# Antibody variants against a Streptococcus helical hairpin protein

An arginine on a target helix, met by both antibody chains, was the most distinctive residue of this site. The target was a helical hairpin domain-containing protein from Streptococcus, and the binder was an antibody Fv.

Target sequence: MEERFNDKIESTHQELQRLDERLAYYHKIEGALLAIERMPENRLPATQLLDDLELPKDVMLADITQAIERFELERDALQEFFEDTLKTYTTYQEMKDHLKSREASTHKQETEEKSL

Starting design: VH: EVQLVESGGGLVQPGGSLRLSCAASGFTFSNYLMNWVRQAPGKGLEWVGEIGSEKYKYTTHYAESVKGRFTISRDDSKNSLYLQMNSLKTEDTAVYYCARLTVYGVIAGVDGGTSDPWGQGTTVTVSS VL: DIVMTQTPLSLSVTPGQPASISCKSSQSLFIGGFPDDLNWVLQKPGQSPQRLIYEASNRDSGVPDRFSGSGSGTDFTLKISRVEAEDVGVYYCMQQKTPTTFGQGTKLEIK

Backbone model:
Amino acid sequence: MEERFNDKIESTHQELQRLDERLAYYHKIEGALLAIERMPENRLPATQLLDDLELPKDVMLADITQAIERFELERDALQEFFEDTLKTYTTYQEMKDHLKSREASTHKQETEEKSL
Amino acid sequence: EVQLVESGGGLVQPGGSLRLSCAASGFTFSNYLMNWVRQAPGKGLEWVGEIGSEKYKYTTHYAESVKGRFTISRDDSKNSLYLQMNSLKTEDTAVYYCARLTVYGVIAGVDGGTSDPWGQGTTVTVSS
Amino acid sequence: DIVMTQTPLSLSVTPGQPASISCKSSQSLFIGGFPDDLNWVLQKPGQSPQRLIYEASNRDSGVPDRFSGSGSGTDFTLKISRVEAEDVGVYYCMQQKTPTTFGQGTKLEIK
Repeated sequence: MEERFNDKIESTHQELQRLDERLAYYHKIEGALLAIERMPENRLPATQLLDDLELPKDVMLADITQAIERFELERDALQEFFEDTLKTYTTYQEMKDHLKSREASTHKQETEEKSL
Repeated sequence: EVQLVESGGGLVQPGGSLRLSCAASGFTFSNYLMNWVRQAPGKGLEWVGEIGSEKYKYTTHYAESVKGRFTISRDDSKNSLYLQMNSLKTEDTAVYYCARLTVYGVIAGVDGGTSDPWGQGTTVTVSS
Repeated sequence: DIVMTQTPLSLSVTPGQPASISCKSSQSLFIGGFPDDLNWVLQKPGQSPQRLIYEASNRDSGVPDRFSGSGSGTDFTLKISRVEAEDVGVYYCMQQKTPTTFGQGTKLEIK
């Protein structure tokens, strides 16, 4: 039980980090494409960024915007799952600790009664 | 368990209208972009369109073949996806599926399933 | 729109033998830095479609390891190392870089 929760928490956290890296990459592309569209005469820095990222020249702003929206939705769903998993694990640990505390109190009470 | 169930298919004449429904259960429907996909008799799969979540103001996108005739909507309080089909043509004859088509495959497995859900399909026949 | 072209359109395979399906896109699916958004979908007889592979090479949960995907850019391959009777159906590649499009499908049969 505990190992299963820990594996889920760790794997989900790693996937959240991977999604965050992908979204950061897409946002850089989006920013560069927007800069080219808004000020085409001053596009050299944005063009250099796209070249540094080694993007195909036919990547469209709409493609990137759609990808960002889809990956942000899925990142948010995964974040909600991660938070629910943490809450369930914390509740499980609290219940386990409460049961151990009740067992210790019952044992102590039984021992005190016998010594009387 | 994750489930999608389509309904509302039937026989309709060219130029007619039909409304399809998809009932979702077993996952937080409101968090996901949802899709319609169709399959004409003896043919392959064709994407029809998609609708985003409330966070993205329910933005829709459509295949060129249906744009202007079909409208996708959703009611998150009823866990339901809808496809309004107007000005129907014989080439719209197909089985219509609702589907959750995530781009990130870890999401599909998170709900305890093996992959993104597809419904069983509902049949639309457009014929005189 | 990105056209997805599958070959072959039909396969007849003896159980236990390998199978290979090719998918080619009319434009590169490569955006850079991350795996291509290329999926493989199986529709078994009388059933709804189900995804097998996402991001070109990752198996969905519960998909047997005899299925493997490979490729990038414009050329992608699905391989089944040992075909079983339950693998019959139609296999589609599906791209999600732009508006979703499917290949024509490849029908897998047991001979």

All structures and binding effects here came from prediction, so they are plausible estimates and were never measured. Binder residues carry HC (heavy chain) or LC (light chain), numbered sequentially along each chain, and residues without a prefix are the target's. Each mutant was made from, and compared with, the baseline, meaning the best design so far.

1. HC Ser53Leu + LC Gly32Glu was predicted to impair binding. HC Ser53 in CDR-H2 had rested against Leu73, and the backbone of LC Gly32 in CDR-L1 had hydrogen-bonded to Tyr25. The mutant could not be placed reliably on the target. Either larger side chain may have crowded the interface.

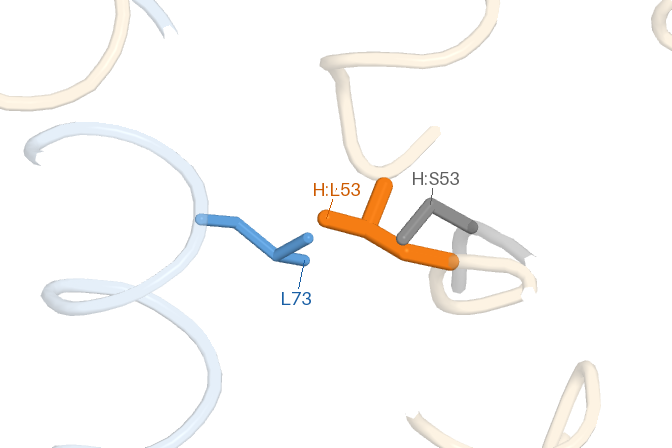
HC Ser53Leu near Leu73, laid onto the earlier pose, with the old side chain gray, the new one orange and the target blue. These views use one predicted model apiece and draw its polar contacts as dashes; the text follows the consensus of the predictions, so the two can differ.

2. HC Leu33Pro was predicted to be harmful. This CDR-H1 leucine had packed against Arg70, the arginine shared by both chains, and the mutant had no dependable binding mode. Proline lacks a backbone NH and restricts the chain, so it may also have distorted the loop.

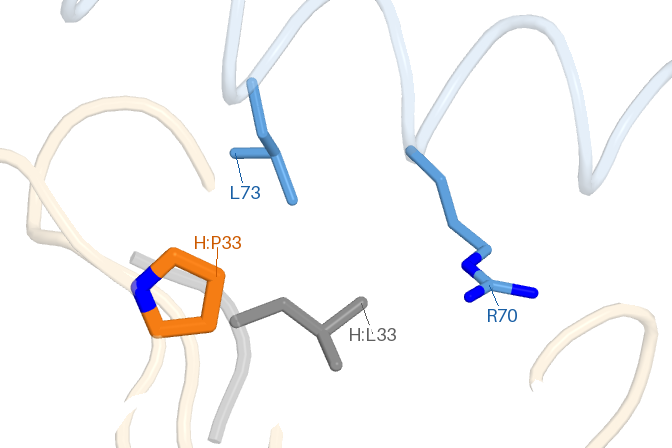
HC Leu33Pro beside Arg70 and Leu73.

3. LC Ile31Val was predicted to be harmless. The shorter CDR-L1 side chain kept its packing with Tyr26 and added Tyr25. Elsewhere, HC Asn31 met Ala77 and HC Val103 packed against Glu74, while HC Tyr104 left Glu15 and LC Phe30 left Pro56. Gains and losses apparently balanced, and the baseline stayed.

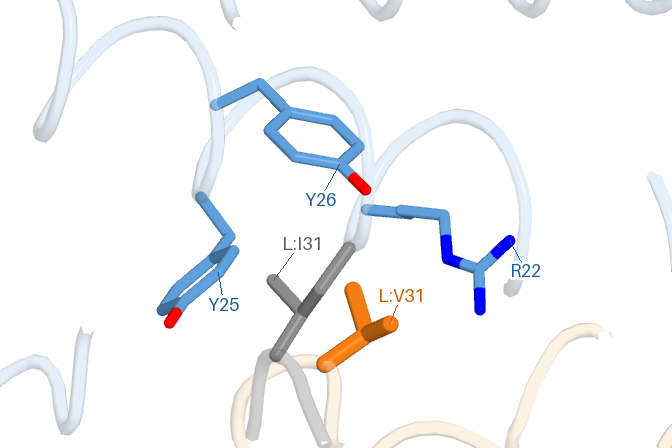
LC Ile31Val with Arg22, Tyr25 and Tyr26, the old binder laid onto the new pose.

4. With LC Pro35Leu, the modelled interface deteriorated. The CDR-L1 proline had only grazed Arg18 and Arg22, so lost contacts hardly explain why the pose became uncertain. Its ring may have held the loop in shape.

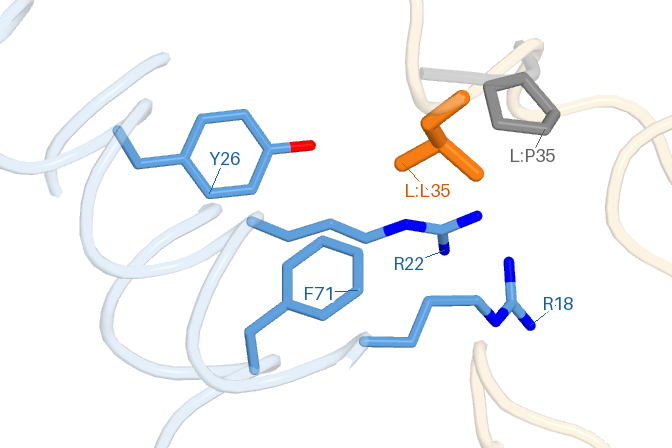
LC Pro35Leu among Arg18, Arg22, Tyr26 and Phe71.

5. HC Tyr56Phe + HC Val110Phe left predicted binding about the same and was not kept. Without the hydroxyl, HC Phe56 in CDR-H2 lost the hydrogen bond to Glu72 but still lay against Glu69 and Leu73. HC Phe110 in CDR-H3 reached Leu78 as well as Phe81. The effects may have cancelled, or both may have been small.

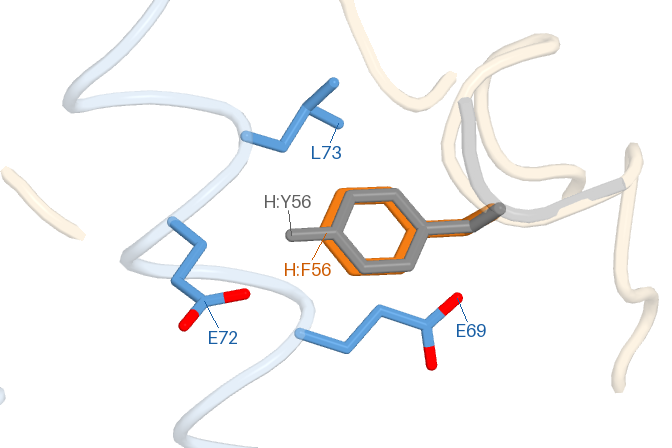
HC Tyr56Phe with Glu69, Glu72 and Leu73.

6. HC Leu101His + LC Pro35Tyr was predicted to be harmful. HC Leu101 in CDR-H3 had brushed Glu74, and LC Pro35 had been just within reach of Arg18 and Arg22. No convincing complex emerged. Losing the proline had already been unfavorable, but the share of each swap here was unresolved.

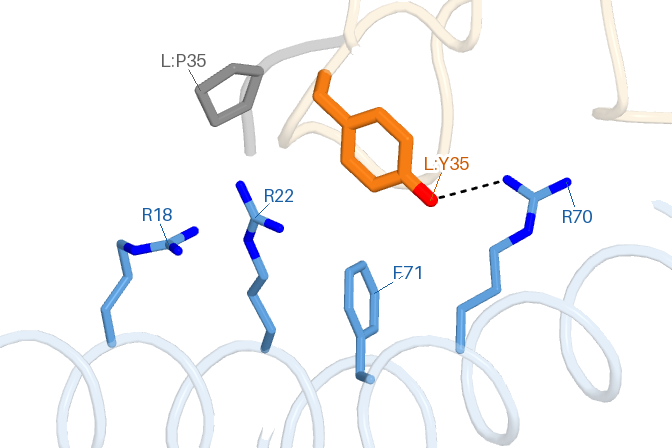
LC Pro35Tyr near Arg18, Arg22, Arg70 and Phe71.

7. HC Leu101Thr was predicted to impair binding. The antibody's placement became unreliable, although the leucine had made only marginal contact with Glu74. It may have supported CDR-H3 from within, a job less suited to a polar side chain.

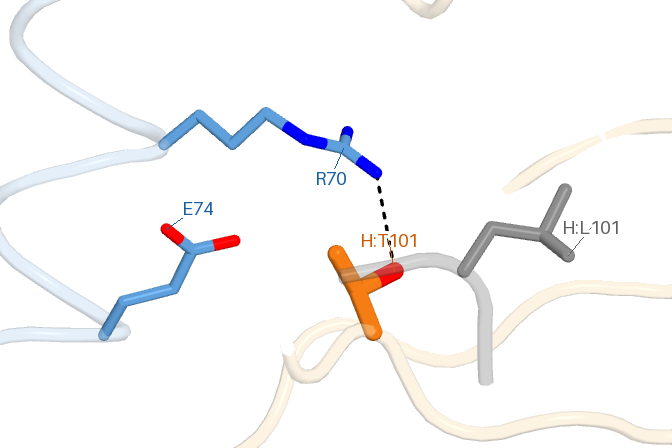
HC Leu101Thr near Arg70 and Glu74.

8. LC Phe30Arg was predicted to be helpful and became the baseline. The CDR-L1 phenylalanine had packed against Pro56 in a target loop, which the arginine only skimmed, so contacts do not explain the gain. A positive charge may have suited a loop that includes Glu54 and Asp58.

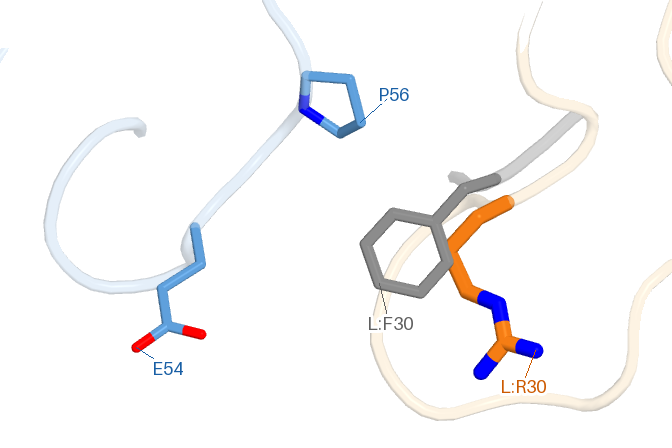
LC Phe30Arg beside Glu54 and Pro56.

9. With LC Asp37Arg, the modelled interface deteriorated sharply. The CDR-L1 aspartate had formed a salt bridge with Arg22, and the mutant found no trustworthy pose. The swap probably set a bulky positive side chain against a positive target residue, turning attraction into repulsion.

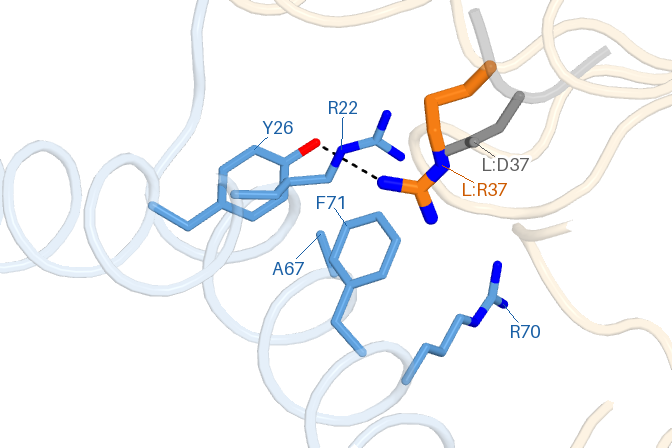
LC Asp37Arg with Arg22, Tyr26, Arg70 and Phe71.

10. LC Gln96Trp + LC Pro99His was predicted to be harmful. In CDR-L3, LC Gln96 had made a backbone hydrogen bond to Arg70, and LC Pro99 had lightly touched Gln66. The mutant's pose was uncertain. The bulk of tryptophan or the loss of proline could have displaced that backbone.

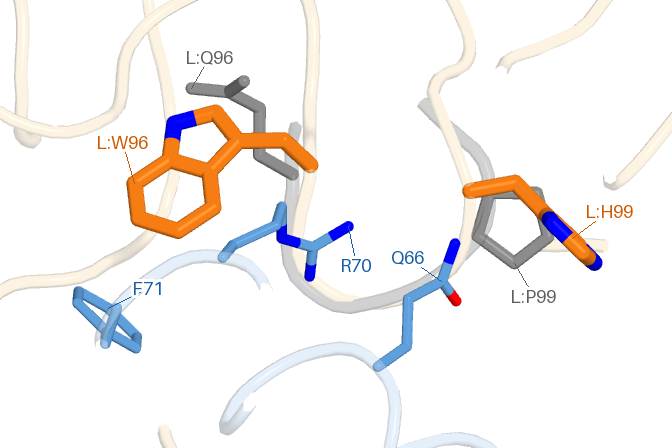
LC Gln96Trp + LC Pro99His near Gln66, Arg70 and Phe71.

11. HC Ser53Val + HC Gly109Ile was predicted to improve binding, and both swaps were carried forward. HC Val53 kept the contact with Leu73, now with a nonpolar side chain. In CDR-H3, where glycine had made no lasting contact, HC Ile109 packed against Glu15, Leu78 and Phe81. Added hydrophobic packing plausibly outweighed the losses at Arg22, namely the LC Asp37 salt bridge and the LC Pro35 backbone hydrogen bond. Neither swap was tested alone.

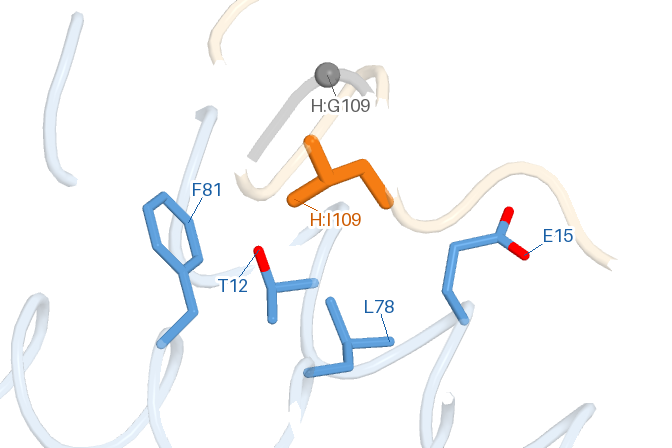
HC Gly109Ile among Thr12, Glu15, Leu78 and Phe81.

12. HC Tyr104Phe + HC Val110Leu was predicted to be harmless, and the baseline stayed. HC Phe104 in CDR-H3 lost the hydrogen bond to Glu15 but kept its packing with Leu19 and Phe71 and its backbone bond to Glu74. HC Leu110 added Ala77, HC Ile109 left Phe81, and the lost bonds to Arg22 returned. The tyrosine hydroxyl seemed dispensable in this setting.

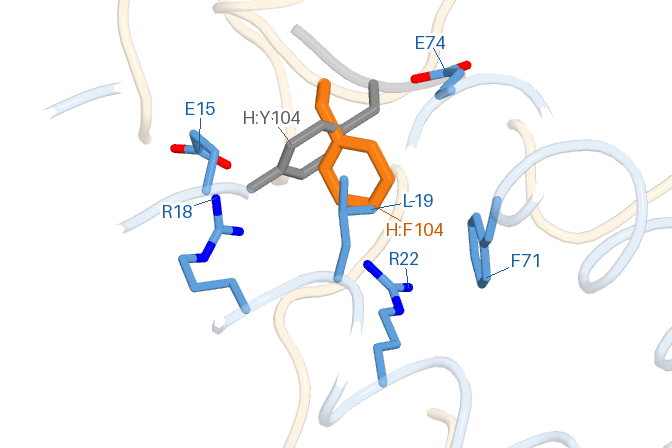
HC Tyr104Phe with Glu15, Leu19, Phe71 and Glu74.

13. HC Tyr32Phe + LC Lys97Arg made little difference to predicted binding and was set aside. HC Phe32 in CDR-H1 gave up a faint contact with Ala77. In CDR-L3, LC Lys97 had packed and formed a salt bridge with Asp63, whereas LC Arg97 paired with Asp58. One acidic partner apparently stood in for the other.

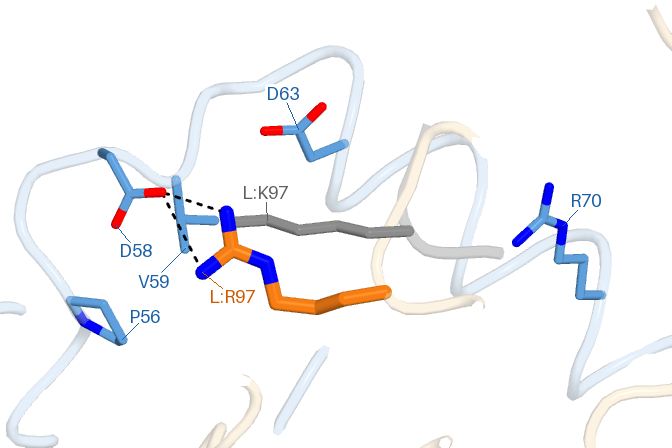
LC Lys97Arg near Asp58, Val59 and Asp63.

14. With HC Gly52Asn, the modelled interface improved, giving a new baseline. The CDR-H2 glycine had scarcely reached Glu69, while asparagine hydrogen-bonded to it. An amide is a good donor for a carboxylate, which likely explains the gain, although a backbone bond from LC Gly33 to Tyr25 also appeared.

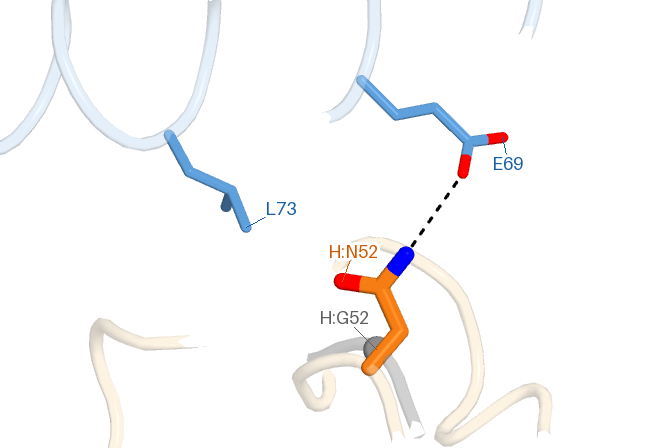
HC Gly52Asn beside Glu69 and Leu73.

15. LC Gly32Met + LC Lys97His was predicted to impair binding. Methionine packed against Leu55, Pro56 and Val59, where glycine had made only glancing contacts, but histidine lost the Asp63 salt bridge and merely brushed Gln66. CDR-L1 gained contacts with Tyr26, while HC Val103 left Phe71 and HC Tyr104 left Glu15 and Leu19. The missing charge pair or the loosened CDR-H3 may have cost more than the new packing supplied.

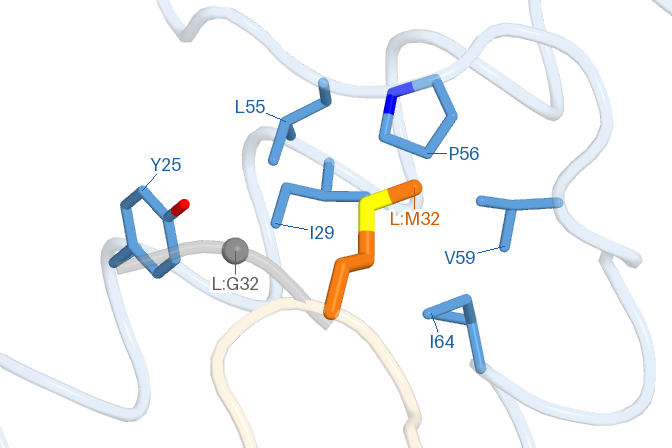
LC Gly32Met with Tyr25, Leu55, Pro56 and Val59.

16. HC Tyr104Ser + LC Ile31Leu was predicted to be helpful and became the baseline. HC Ser104 gave up Glu15, Leu19 and Phe71, but kept the backbone bond to Glu74 and added a side-chain hydrogen bond to it. LC Leu31 stayed on Tyr26 and extended to Val59 and Ile64, and HC Ile109 gained packing with Leu78. A short donor may have suited Glu74, and leucine's shape the hydrophobic patch, but their contributions could not be separated.

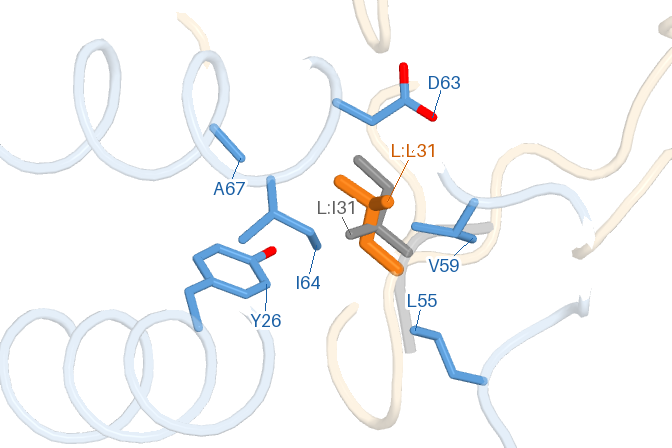
LC Ile31Leu among Tyr26, Leu55, Val59 and Ile64.

17. LC Phe34Glu was predicted to be neutral and was not kept. The CDR-L1 glutamate retained the packing with Arg22 and Tyr25, added Tyr26 and formed a salt bridge with Arg22, while LC Leu31 lost Val59. That loss and the cost of stripping water from a charge may have offset the new bridge.

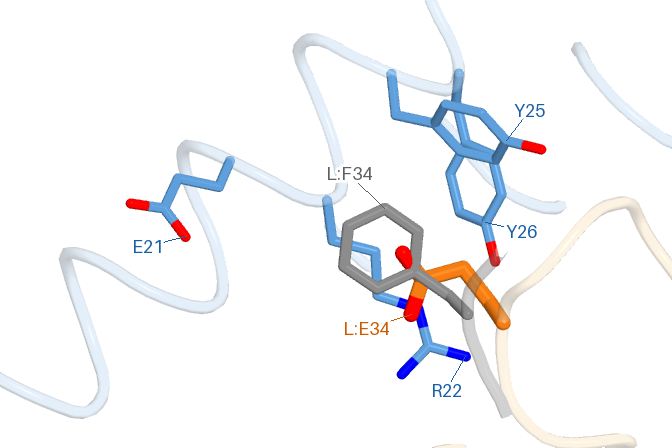
LC Phe34Glu with Glu21, Arg22, Tyr25 and Tyr26.

The best design was mutant 16, which had a confidently modelled interface and was predicted to bind far better than the start. It carried HC Gly52Asn + HC Ser53Val + HC Tyr104Ser + HC Gly109Ile + LC Phe30Arg + LC Ile31Leu.

Final design: VH: EVQLVESGGGLVQPGGSLRLSCAASGFTFSNYLMNWVRQAPGKGLEWVGEINVEKYKYTTHYAESVKGRFTISRDDSKNSLYLQMNSLKTEDTAVYYCARLTVSGVIAIVDGGTSDPWGQGTTVTVSS VL: DIVMTQTPLSLSVTPGQPASISCKSSQSLRLGGFPDDLNWVLQKPGQSPQRLIYEASNRDSGVPDRFSGSGSGTDFTLKISRVEAEDVGVYYCMQQKTPTTFGQGTKLEIK

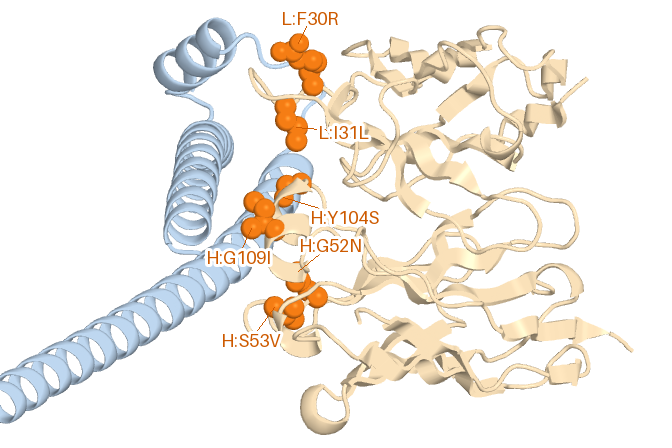
The final complex, with the target pale blue, the binder pale orange and side chains that differ from the start as orange spheres.

Overall, the predictions favored polar partners along the target helix bearing Arg70. That arginine was held by the HC Glu50 carboxylate and the LC Gln96 backbone. The surrounding acids took donors or positive charges: HC Asn52 for Glu69, HC Lys55 for Glu72 and Asp76, HC Asn31 for Glu80, and HC Ser104 with the CDR-H3 backbone for Glu74. A basic side chain suited LC position 97 near Asp63, and the acidic LC Glu55 paired with Arg22.

Around this core, the favored designs used aliphatic side chains: HC Val53 on Leu73, HC Ile109 and HC Val110 on Leu78 and Phe81, and LC Leu31 on Tyr26, Val59 and Ile64. Arginine was preferred to phenylalanine at LC position 30, while mutants that enlarged HC Val110 brought no net gain. The predictions argued most strongly against arginine at LC position 37, facing Arg22. They also disfavored proline at HC position 33 and the tested replacements of LC Pro35 and HC Leu101. Evidence against added bulk at LC Gly32, LC Gln96 and LC Pro99 came only from paired swaps.